The target was a cupin domain-containing protein, a member of a family built around a small β-barrel. Its site was a stretch of β-sheet and the surrounding loops, with both hydrophobic and charged side chains exposed.

Target sequence: MQIISGRSGAPSITATGTFTGQVFQDPVLGGRDDVKINTVIFTPCSRTYWHHHENGQLLQVFRGKGFVCGADGVPRVIAEGDTVWIEPGERHWHGGTAETLLGHTAITLGGTEWLEEVSEEEHAEAARVNGLAGDTAVSSPASSPAGA

Starting design, a helical minibinder of 75 residues: SKKYAKLVKRFQKAVMEYLKENNILPSDLNKEEAKKIFEKVVKKSGFSKEEIKLLYKYQKQEYLETVEILRRRRR

Computed backbone of the complex, before any changes:
């Protein structure tokens, strides 16, 4: 049994290399091959590259709002209180919206393979398909061509 | 929103550069210190009036909340 203090005094680190935009990480559990635990804070528009985990990943959102996109290629909104299970070997990415931060704990099982960067266009598409394109927000369903 | 996102990215880069130059860890800042740094970066970095208005929206909604989150472990 190992207890990791939430009052460690350790500073957050800046995530680089496989992240787009400004991302901060708080290491919680490391130095093991089977499990890694980080708290991750995505600033607006920041995000991971596409990646997968050998034995899956659990995300627990403790603050804000963001996107997650898995193997089906459909980005979905996640928000404070949500839990996400990502299957072993499942390609996925996650990050903040254009206007919100996303804070979550990440429990990563096994190794990680990083893939390609998530483009600005892909991130904007995530906002659009979830009705969060604020500058060009779609009106109510009643304003669609069928409803006009 | 692309305009807002691009602006926030520019501002964040400027803040991180300021912190590095002054040997300040982001997790060591309180809200008052973060507000002072916000003002210094806005003043020094050539943002337009319209951009500054958007940056104050960002300050109220996300910048200060990020500061609070980063301090959670520093107690």
């Amino acid at each position: 049994m190992q207890i990791i203090s939430g009052r460690s005094g350790a500073p957050s680190i800046t995530a680089t290399g496989t992240f787009t935009g400004q991302v901060f990480q708080d290491p919680v559990l490391g130095g093991r091959d089977d499990v890694k635990i980080n708290t991750v804070i995505f600033t607006p528009c920041s995000r991971t590259y596409w990646h997968h985990h050998e034995n899956g990943q659990l995300l627990q959102v403790f603050r804000g709002k963001g996107f997650v996109c898995g193997a089906d290629g459909v980005p979905r909104v996640i928000a404070e209180g949500d839990t996400v299970w990502i299957e072993p070997g499942e390609r996925h990415w996650h990050g903040g919206t254009a206007e919100t931060l996303l804070g979550h704990t990440a429990i990563t099982l096994g190794g990680t393979e990083w893939l390609e960067e998530v483009s600005e266009e892909e991130h904007a598409e995530a906002a659009r398909v979830n009705g969060l394109a604020g500058d060009t927000a779609v009106s109510s369903p009643a304003s669609s061509p069928a409803g006009a | 929103s692309k305009k807002y996102a691009k602006l926030v990215k520019r501002f964040q880069k400027a803040v991180m550069e300021y912190l590095k130059e002054n040997n300040i860890l982001p997790s060591d800042l309180n809200k008052e210190e973060a507000k002072k740094i916000f003002e210094k970066v806005v003043k020094k970095s050539g943002f337009s009036k319209e951009e500054i208005k958007l940056l104050y929206k960002y300050q109220k909604q996300e910048y200060l909340e990020t500061v609070e989150i980063l301090r959670r472990r520093r107690r």

The binder's third helix initially lay across target F24, I41, R63 and L101, while its first helix reached target Q22, T43 and E99. Below, target residues are marked as such, and all others are the binder's. Every structure and effect on binding was a computed guess, presumably reasonable but never measured. Each trial was built on and compared with the best design so far, called the reference.

## Trial 1: position 75

With R to Q at position 75, predicted binding went up. At the binder's C-terminus, R75 had only grazed target R7, whereas Q75 rested against it. Removing a positive charge beside an arginine probably allowed the closer approach. The edit was kept.

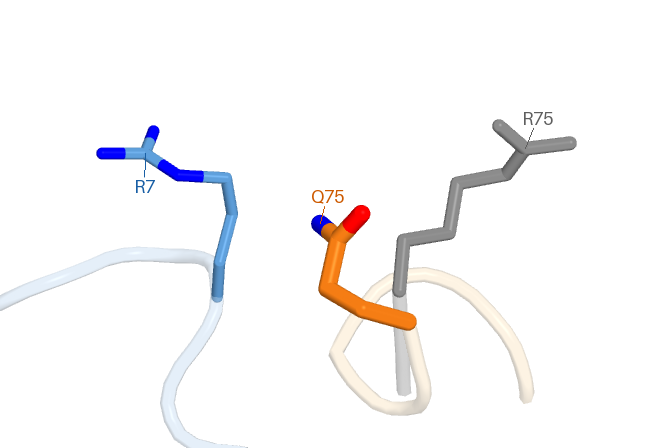
R to Q at position 75, with the old side chain in gray, the new one in orange and target R7 in blue. These views use one predicted model apiece and draw its polar contacts as dashes; the description keeps to bonds found in a majority of the models.

## Trial 2: positions 6 and 74

After K to R at position 6 and R to A at position 74, modelled binding deteriorated sharply. No reliable pose emerged. K6 had lacked a steady partner, but R74, late in helix 3, had hydrogen-bonded to the backbone of target G9 and leaned on target P11, making its loss the likelier cause. Both edits were dropped.

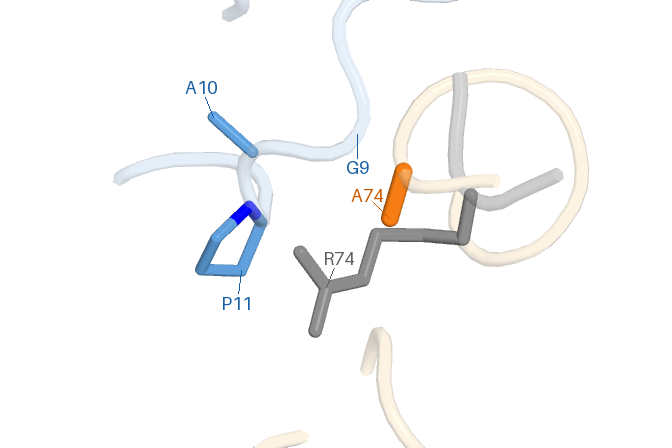
R to A at position 74, with target G9, A10 and P11.

## Trial 3: positions 1, 70 and 74

When S to N at position 1, L to A at position 70 and R to V at position 74 were introduced, the computed verdict was severe impairment. The binder could not be placed with confidence. S1 had only brushed target E99, so losing L70's hydrophobic contact with target F24, or R74's hold on target G9 and P11, seemed more important. The reference stood.

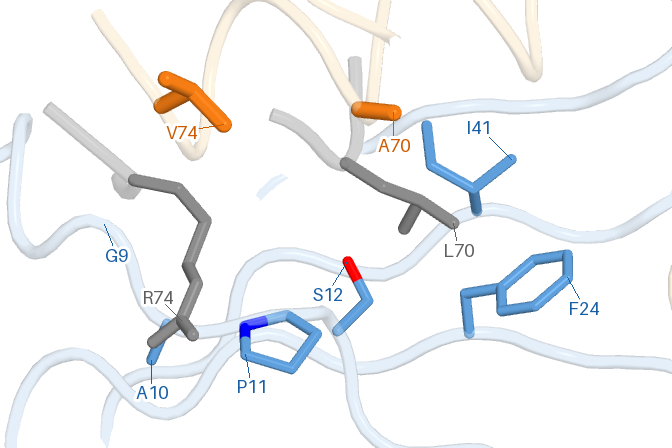
R to V at position 74 and L to A at position 70, with target G9, P11, F24 and I41.

## Trial 4: positions 6, 61 and 62

Predicted affinity for K to R at position 6, Q to G at position 61 and E to Q at position 62 was greatly improved. Positions 6 and 61 made no lasting contact before or after. In helix 3, Q62 kept the glutamate's contacts with target P44, E99 and T100 and its hydrogen bond to the backbone of target L101, perhaps with less repulsion from target E99.

The pose shifted, bringing Y4 onto target A98 and V8 onto target P44 and C45. Y58 left target P44, and R73 lost a backbone hydrogen bond to target G9. No single edit could be credited, and all three were carried forward.

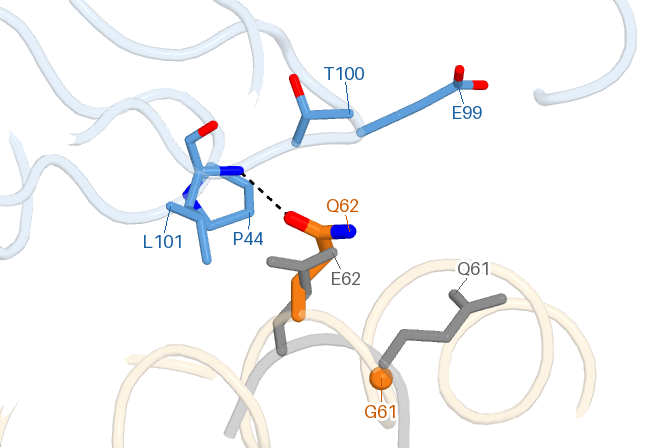
E to Q at position 62 and Q to G at position 61, with target P44, E99, T100 and L101.

## Trial 5: positions 6 and 57

With R to N at position 6 and K to M at position 57, binding was expected to fall far below the reference. The pose became uncertain, although R6 had held no steady contact and K57 had only skimmed target D135. Both edits removed positive charge, but the contacts did not explain the drop. Neither was kept.

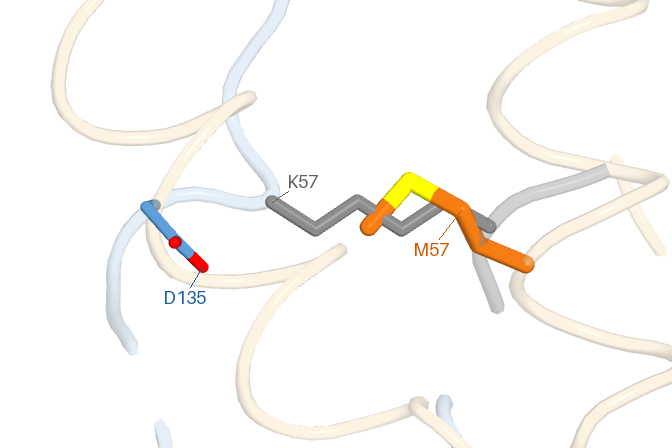
K to M at position 57, laid onto the reference pose, with target D135.

## Trial 6: positions 31 and 58

Given K to E at position 31 and Y to R at position 58, the binder was predicted to bind more readily. Position 31, in helix 2, stayed off the interface. Y58 had hydrogen-bonded to target D135 and touched target T136; R58 instead formed a salt bridge with target E99, whose backbone gained a hydrogen bond from Q59. That charge pairing was a plausible cause, though not isolated. Both edits entered the reference.

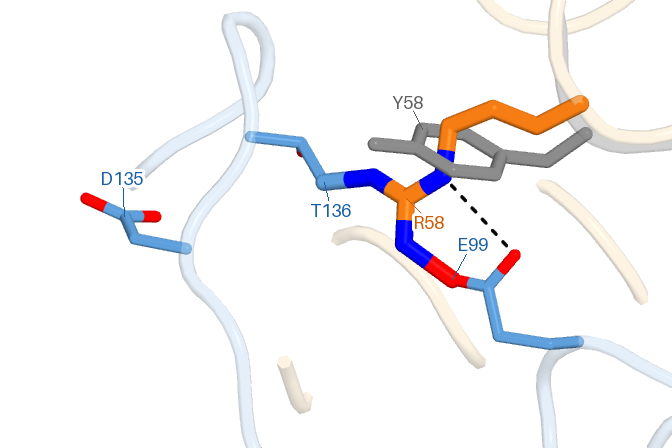
Y to R at position 58, with target E99, D135 and T136.

## Trial 7: position 74

With R to A at position 74, predicted binding went down steeply. No dependable pose remained. R74 had lain along target G9, A10 and P11, bonding to target G9 through both backbone and side chain. Alanine lacks that reach and the side-chain donors, and this lone edit suggested that they anchored the end of the helix. R74 was retained.

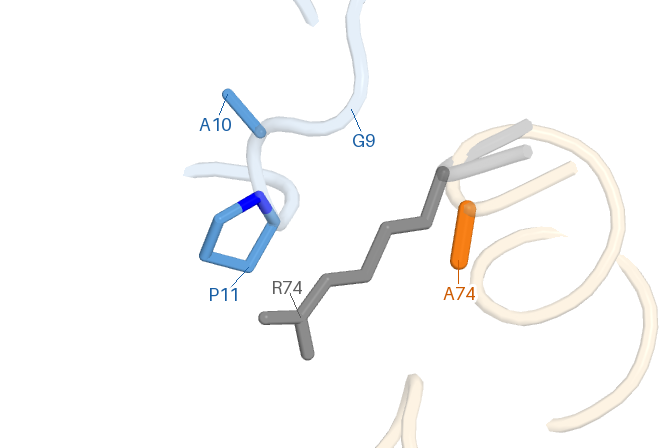
R to A at position 74, laid onto the reference pose, with target G9, A10 and P11.

## Trial 8: positions 62 and 74

After Q to E at position 62 and R to A at position 74, computed binding deteriorated badly. The binder had no convincing placement. Glutamate restored a negative charge where Q62 had met target E99, but removing R74 had already been enough for such a loss, so its own effect was unreadable. The reference was unchanged.

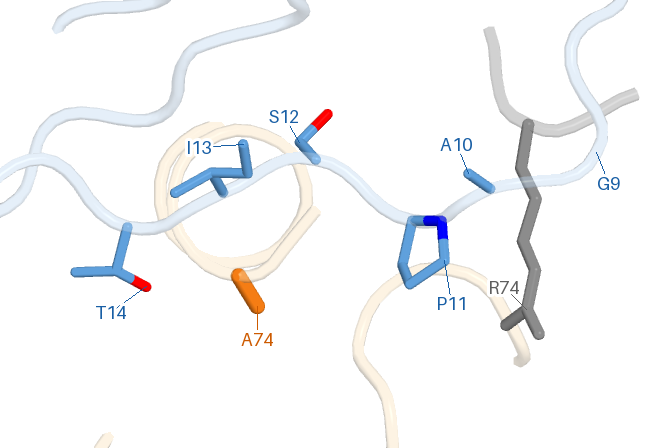
R to A at position 74, laid onto the reference pose, with target residues G9 to T14.

## Trial 9: positions 16 and 75

When M to Q at position 16 and Q to Y at position 75 were introduced, the predicted verdict was essentially no change. In helix 1, Q16 kept methionine's contact with target Q22 but lost target F24. Y75, like Q75 by then, hardly reached target R7. R73 gained a backbone hydrogen bond to target S8 while R74 lost its side-chain bond to target G9, possibly an even trade. Neither edit was adopted.

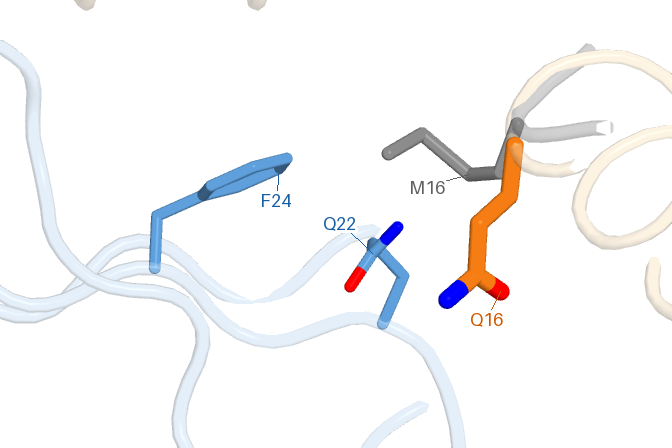
M to Q at position 16, with target Q22 and F24.

## Trial 10: position 50

Modelled affinity for E to L at position 50 was about unaltered. Neither side chain engaged the target from this part of helix 3, which probably explained the indifference. E50 stayed.

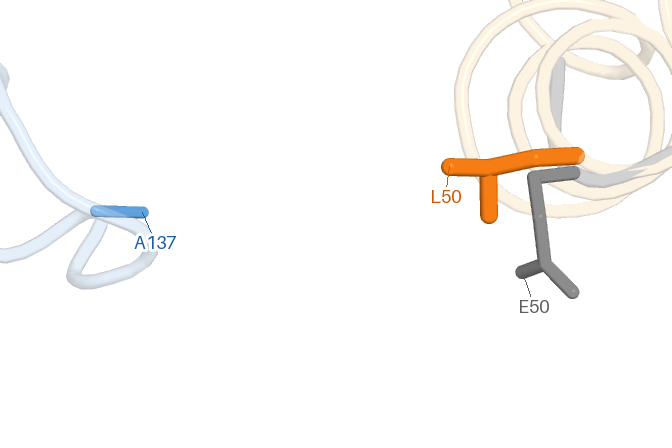
E to L at position 50, with target A137.

## Trial 11: positions 58 and 70

With R to K at position 58 and L to A at position 70, binding was expected to decrease greatly. K58 preserved the salt bridge with target E99, but A70 no longer covered target F24 and only grazed target S12. T66 moved onto target F24 and I69 onto target F62, while Q59 and R73 lost hydrogen bonds to target A98 and T39, respectively. The missing leucine bulk was the likelier cause. Both edits were discarded.

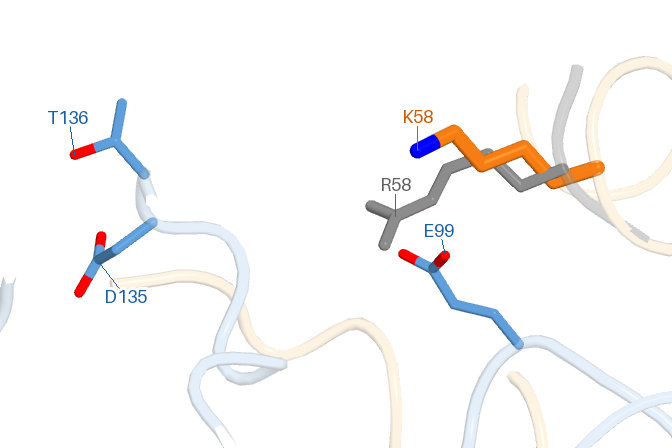
R to K at position 58, with target E99, D135 and T136.

## Trial 12: positions 4, 54 and 62

Given Y to L at position 4, L to Y at position 54 and Q to S at position 62, the binder was predicted to bind far less readily. Its pose was unresolved. Y4 had rested on target A98 and E99, while L54 had no steady partner. Serine was probably too short to replace Q62's bond to the backbone of target L101, though the edits could not be separated. None was kept.

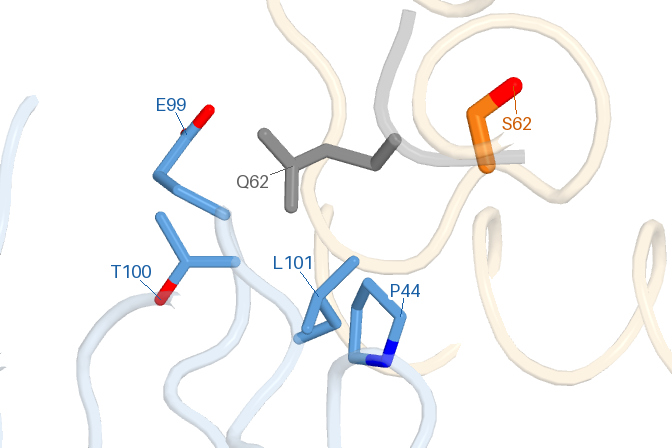
Q to S at position 62, laid onto the reference pose, with target P44, E99, T100 and L101.

## Trial 13: positions 2 and 74

With K to M at position 2 and R to Y at position 74, computed binding went down sharply. No trustworthy pose was found. Methionine could not keep K2's salt bridge with target E121, and tyrosine, despite its size, probably could not reproduce R74's bonding to target G9. The reference stood.

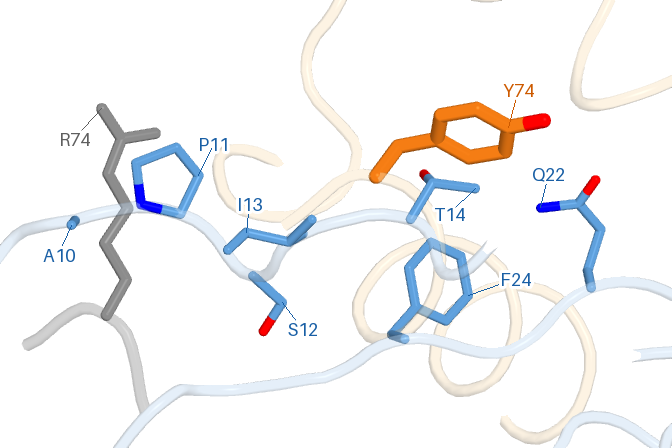
R to Y at position 74, laid onto the reference pose, with target A10, P11, S12 and F24.

## Trial 14: positions 59 and 73

After Q to M at position 59 and R to E at position 73, modelled binding deteriorated severely. The complex became uncertain. Q59 had hydrogen-bonded to the backbone of target A98 and E99, which methionine's side chain cannot do. R73 had paired with target D26 and bonded to target T39, so glutamate there probably turned attraction into repulsion. Both edits were dropped.

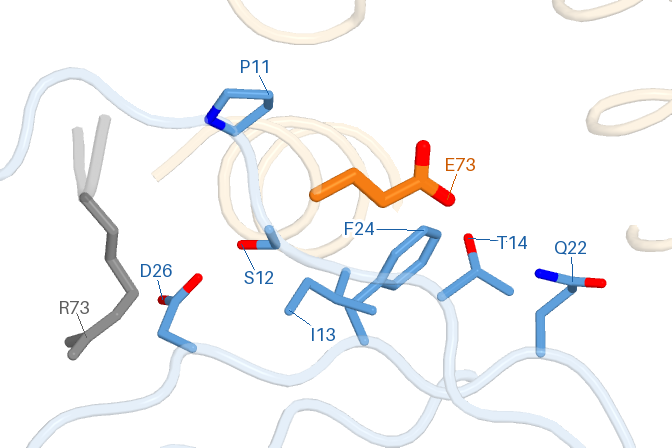
R to E at position 73, laid onto the reference pose, with target S12, F24 and D26.

## Trial 15: positions 3 and 9

When K to E at position 3 and K to M at position 9 were introduced, the computed verdict was improvement. Position 3 had no steady contact either way. In helix 1, K9 had touched target C45 and formed a salt bridge with target E120. M9 nestled against target T20, G21 and C45, while R6 took over the bridge and K2 also reached target E120. The binder apparently gained nonpolar packing without giving up the charge pair. Both edits were carried forward.

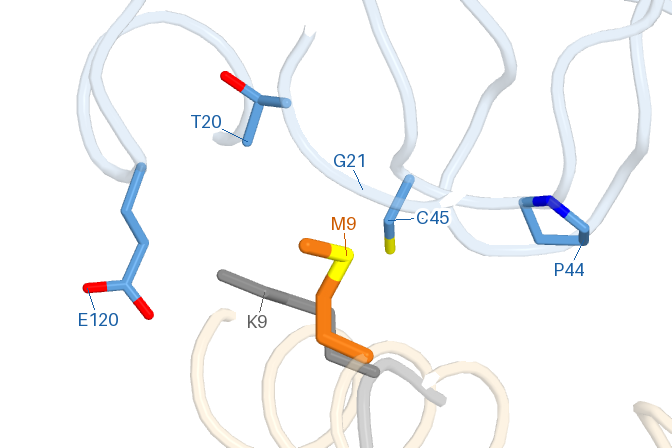
K to M at position 9, with target T20, G21, C45 and E120.

## Trial 16: positions 9, 58 and 62

Predicted affinity for M to R at position 9, R to Y at position 58 and Q to E at position 62 was heavily compromised. No pose was credible. The edits put a charge at M9's packing site, removed the salt bridge to target E99 and returned an acid beside that glutamate. Any of these could have contributed, and none was kept.

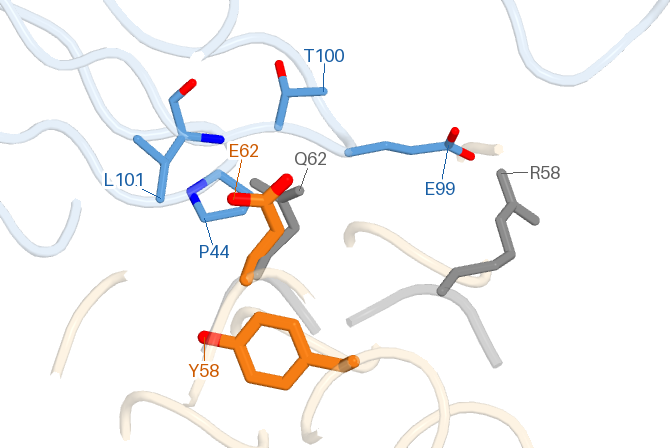
Q to E at position 62 and R to Y at position 58, with target P44, E99, T100 and L101.

## Trial 17: positions 1, 58 and 69

With S to E at position 1, R to N at position 58 and I to W at position 69, binding was expected to decrease greatly. Position 1 moved from target T136 to target A133, and N58 replaced the salt bridge to target E99 with a hydrogen bond to its backbone. I69 had fitted against target I41, R63 and L101; W69 met target T39, I41 and F62.

Q62 gained target P44, T66 replaced P26 on target F24, and K2 left target E120. The bulky ring or the lost charge pair may have been responsible. The reference was retained.

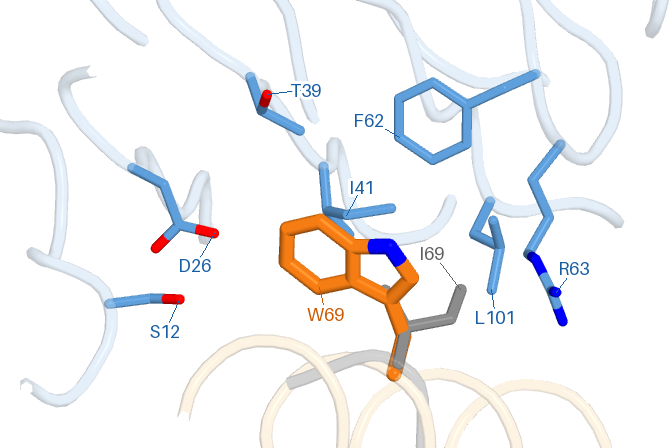
I to W at position 69, with target T39, I41, F62, R63 and L101.

## Trial 18: positions 2 and 51

Given K to R at position 2 and E to K at position 51, the binder was predicted to bind much as before. R2 preserved the salt bridge with target E121 and the contacts with target E120 and A124, suggesting that either basic residue served. K51 reached target V138 without evident benefit. Neither edit was adopted.

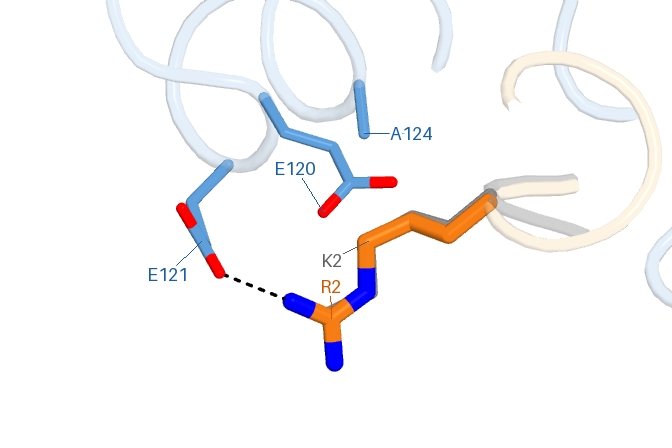
K to R at position 2, with target E120, E121 and A124.

## Trial 19: position 54

With L to I at position 54, predicted binding stayed about level. Neither isomer made a lasting target contact, and Q59's regained hydrogen bond to the backbone of target E99 brought no clear advantage. L54 stayed.

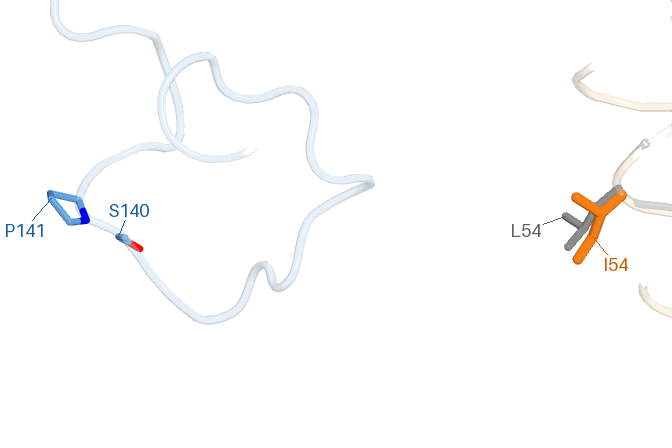
L to I at position 54, with target S140 and P141.

## The final design and what the predictions favored

The best design came from trial 15, with a confidently modelled interface and far better predicted binding than the start. It carried E3, R6, M9, E31, R58, G61, Q62 and Q75.

Final sequence: SKEYARLVMRFQKAVMEYLKENNILPSDLNEEEAKKIFEKVVKKSGFSKEEIKLLYKRQKGQYLETVEILRRRRQ

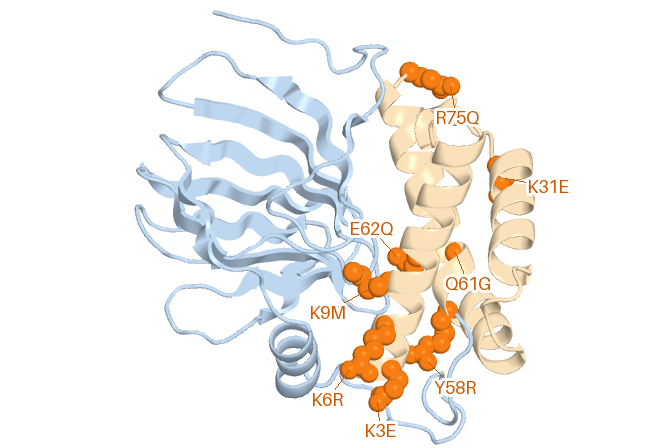
The whole final complex, with the target in pale blue, the binder in pale orange and side chains that differ from the start as orange spheres.

The predictions favored a third helix with a hydrophobic middle between polar anchors. Aliphatic I69 and L70 covered target I41, L101 and F24. At one end, R73 paired with target D26, R74 held the loop from target G9 to P11, and a neutral residue at 75 suited target R7. At the other, a basic residue at 58 met target E99, while glutamines at 59 and 62 bonded to the nearby target backbone. On helix 1, the favored arrangement had basic residues at 2 and 6 facing target E121 and E120, Y4 on target A98 and E99, and nonpolar V8 and M9 around target C45.

The clearest thing to avoid was losing R74, the only large predicted loss traced to a single edit. Shrinking L70, enlarging I69, reversing the charge at 73, removing it at 2, 6 or 58, and making 62 acidic or short were also disfavored, though only in combination with other edits. Positions 16, 50, 51 and 54 tolerated the edits in variants predicted to bind about as well as the reference.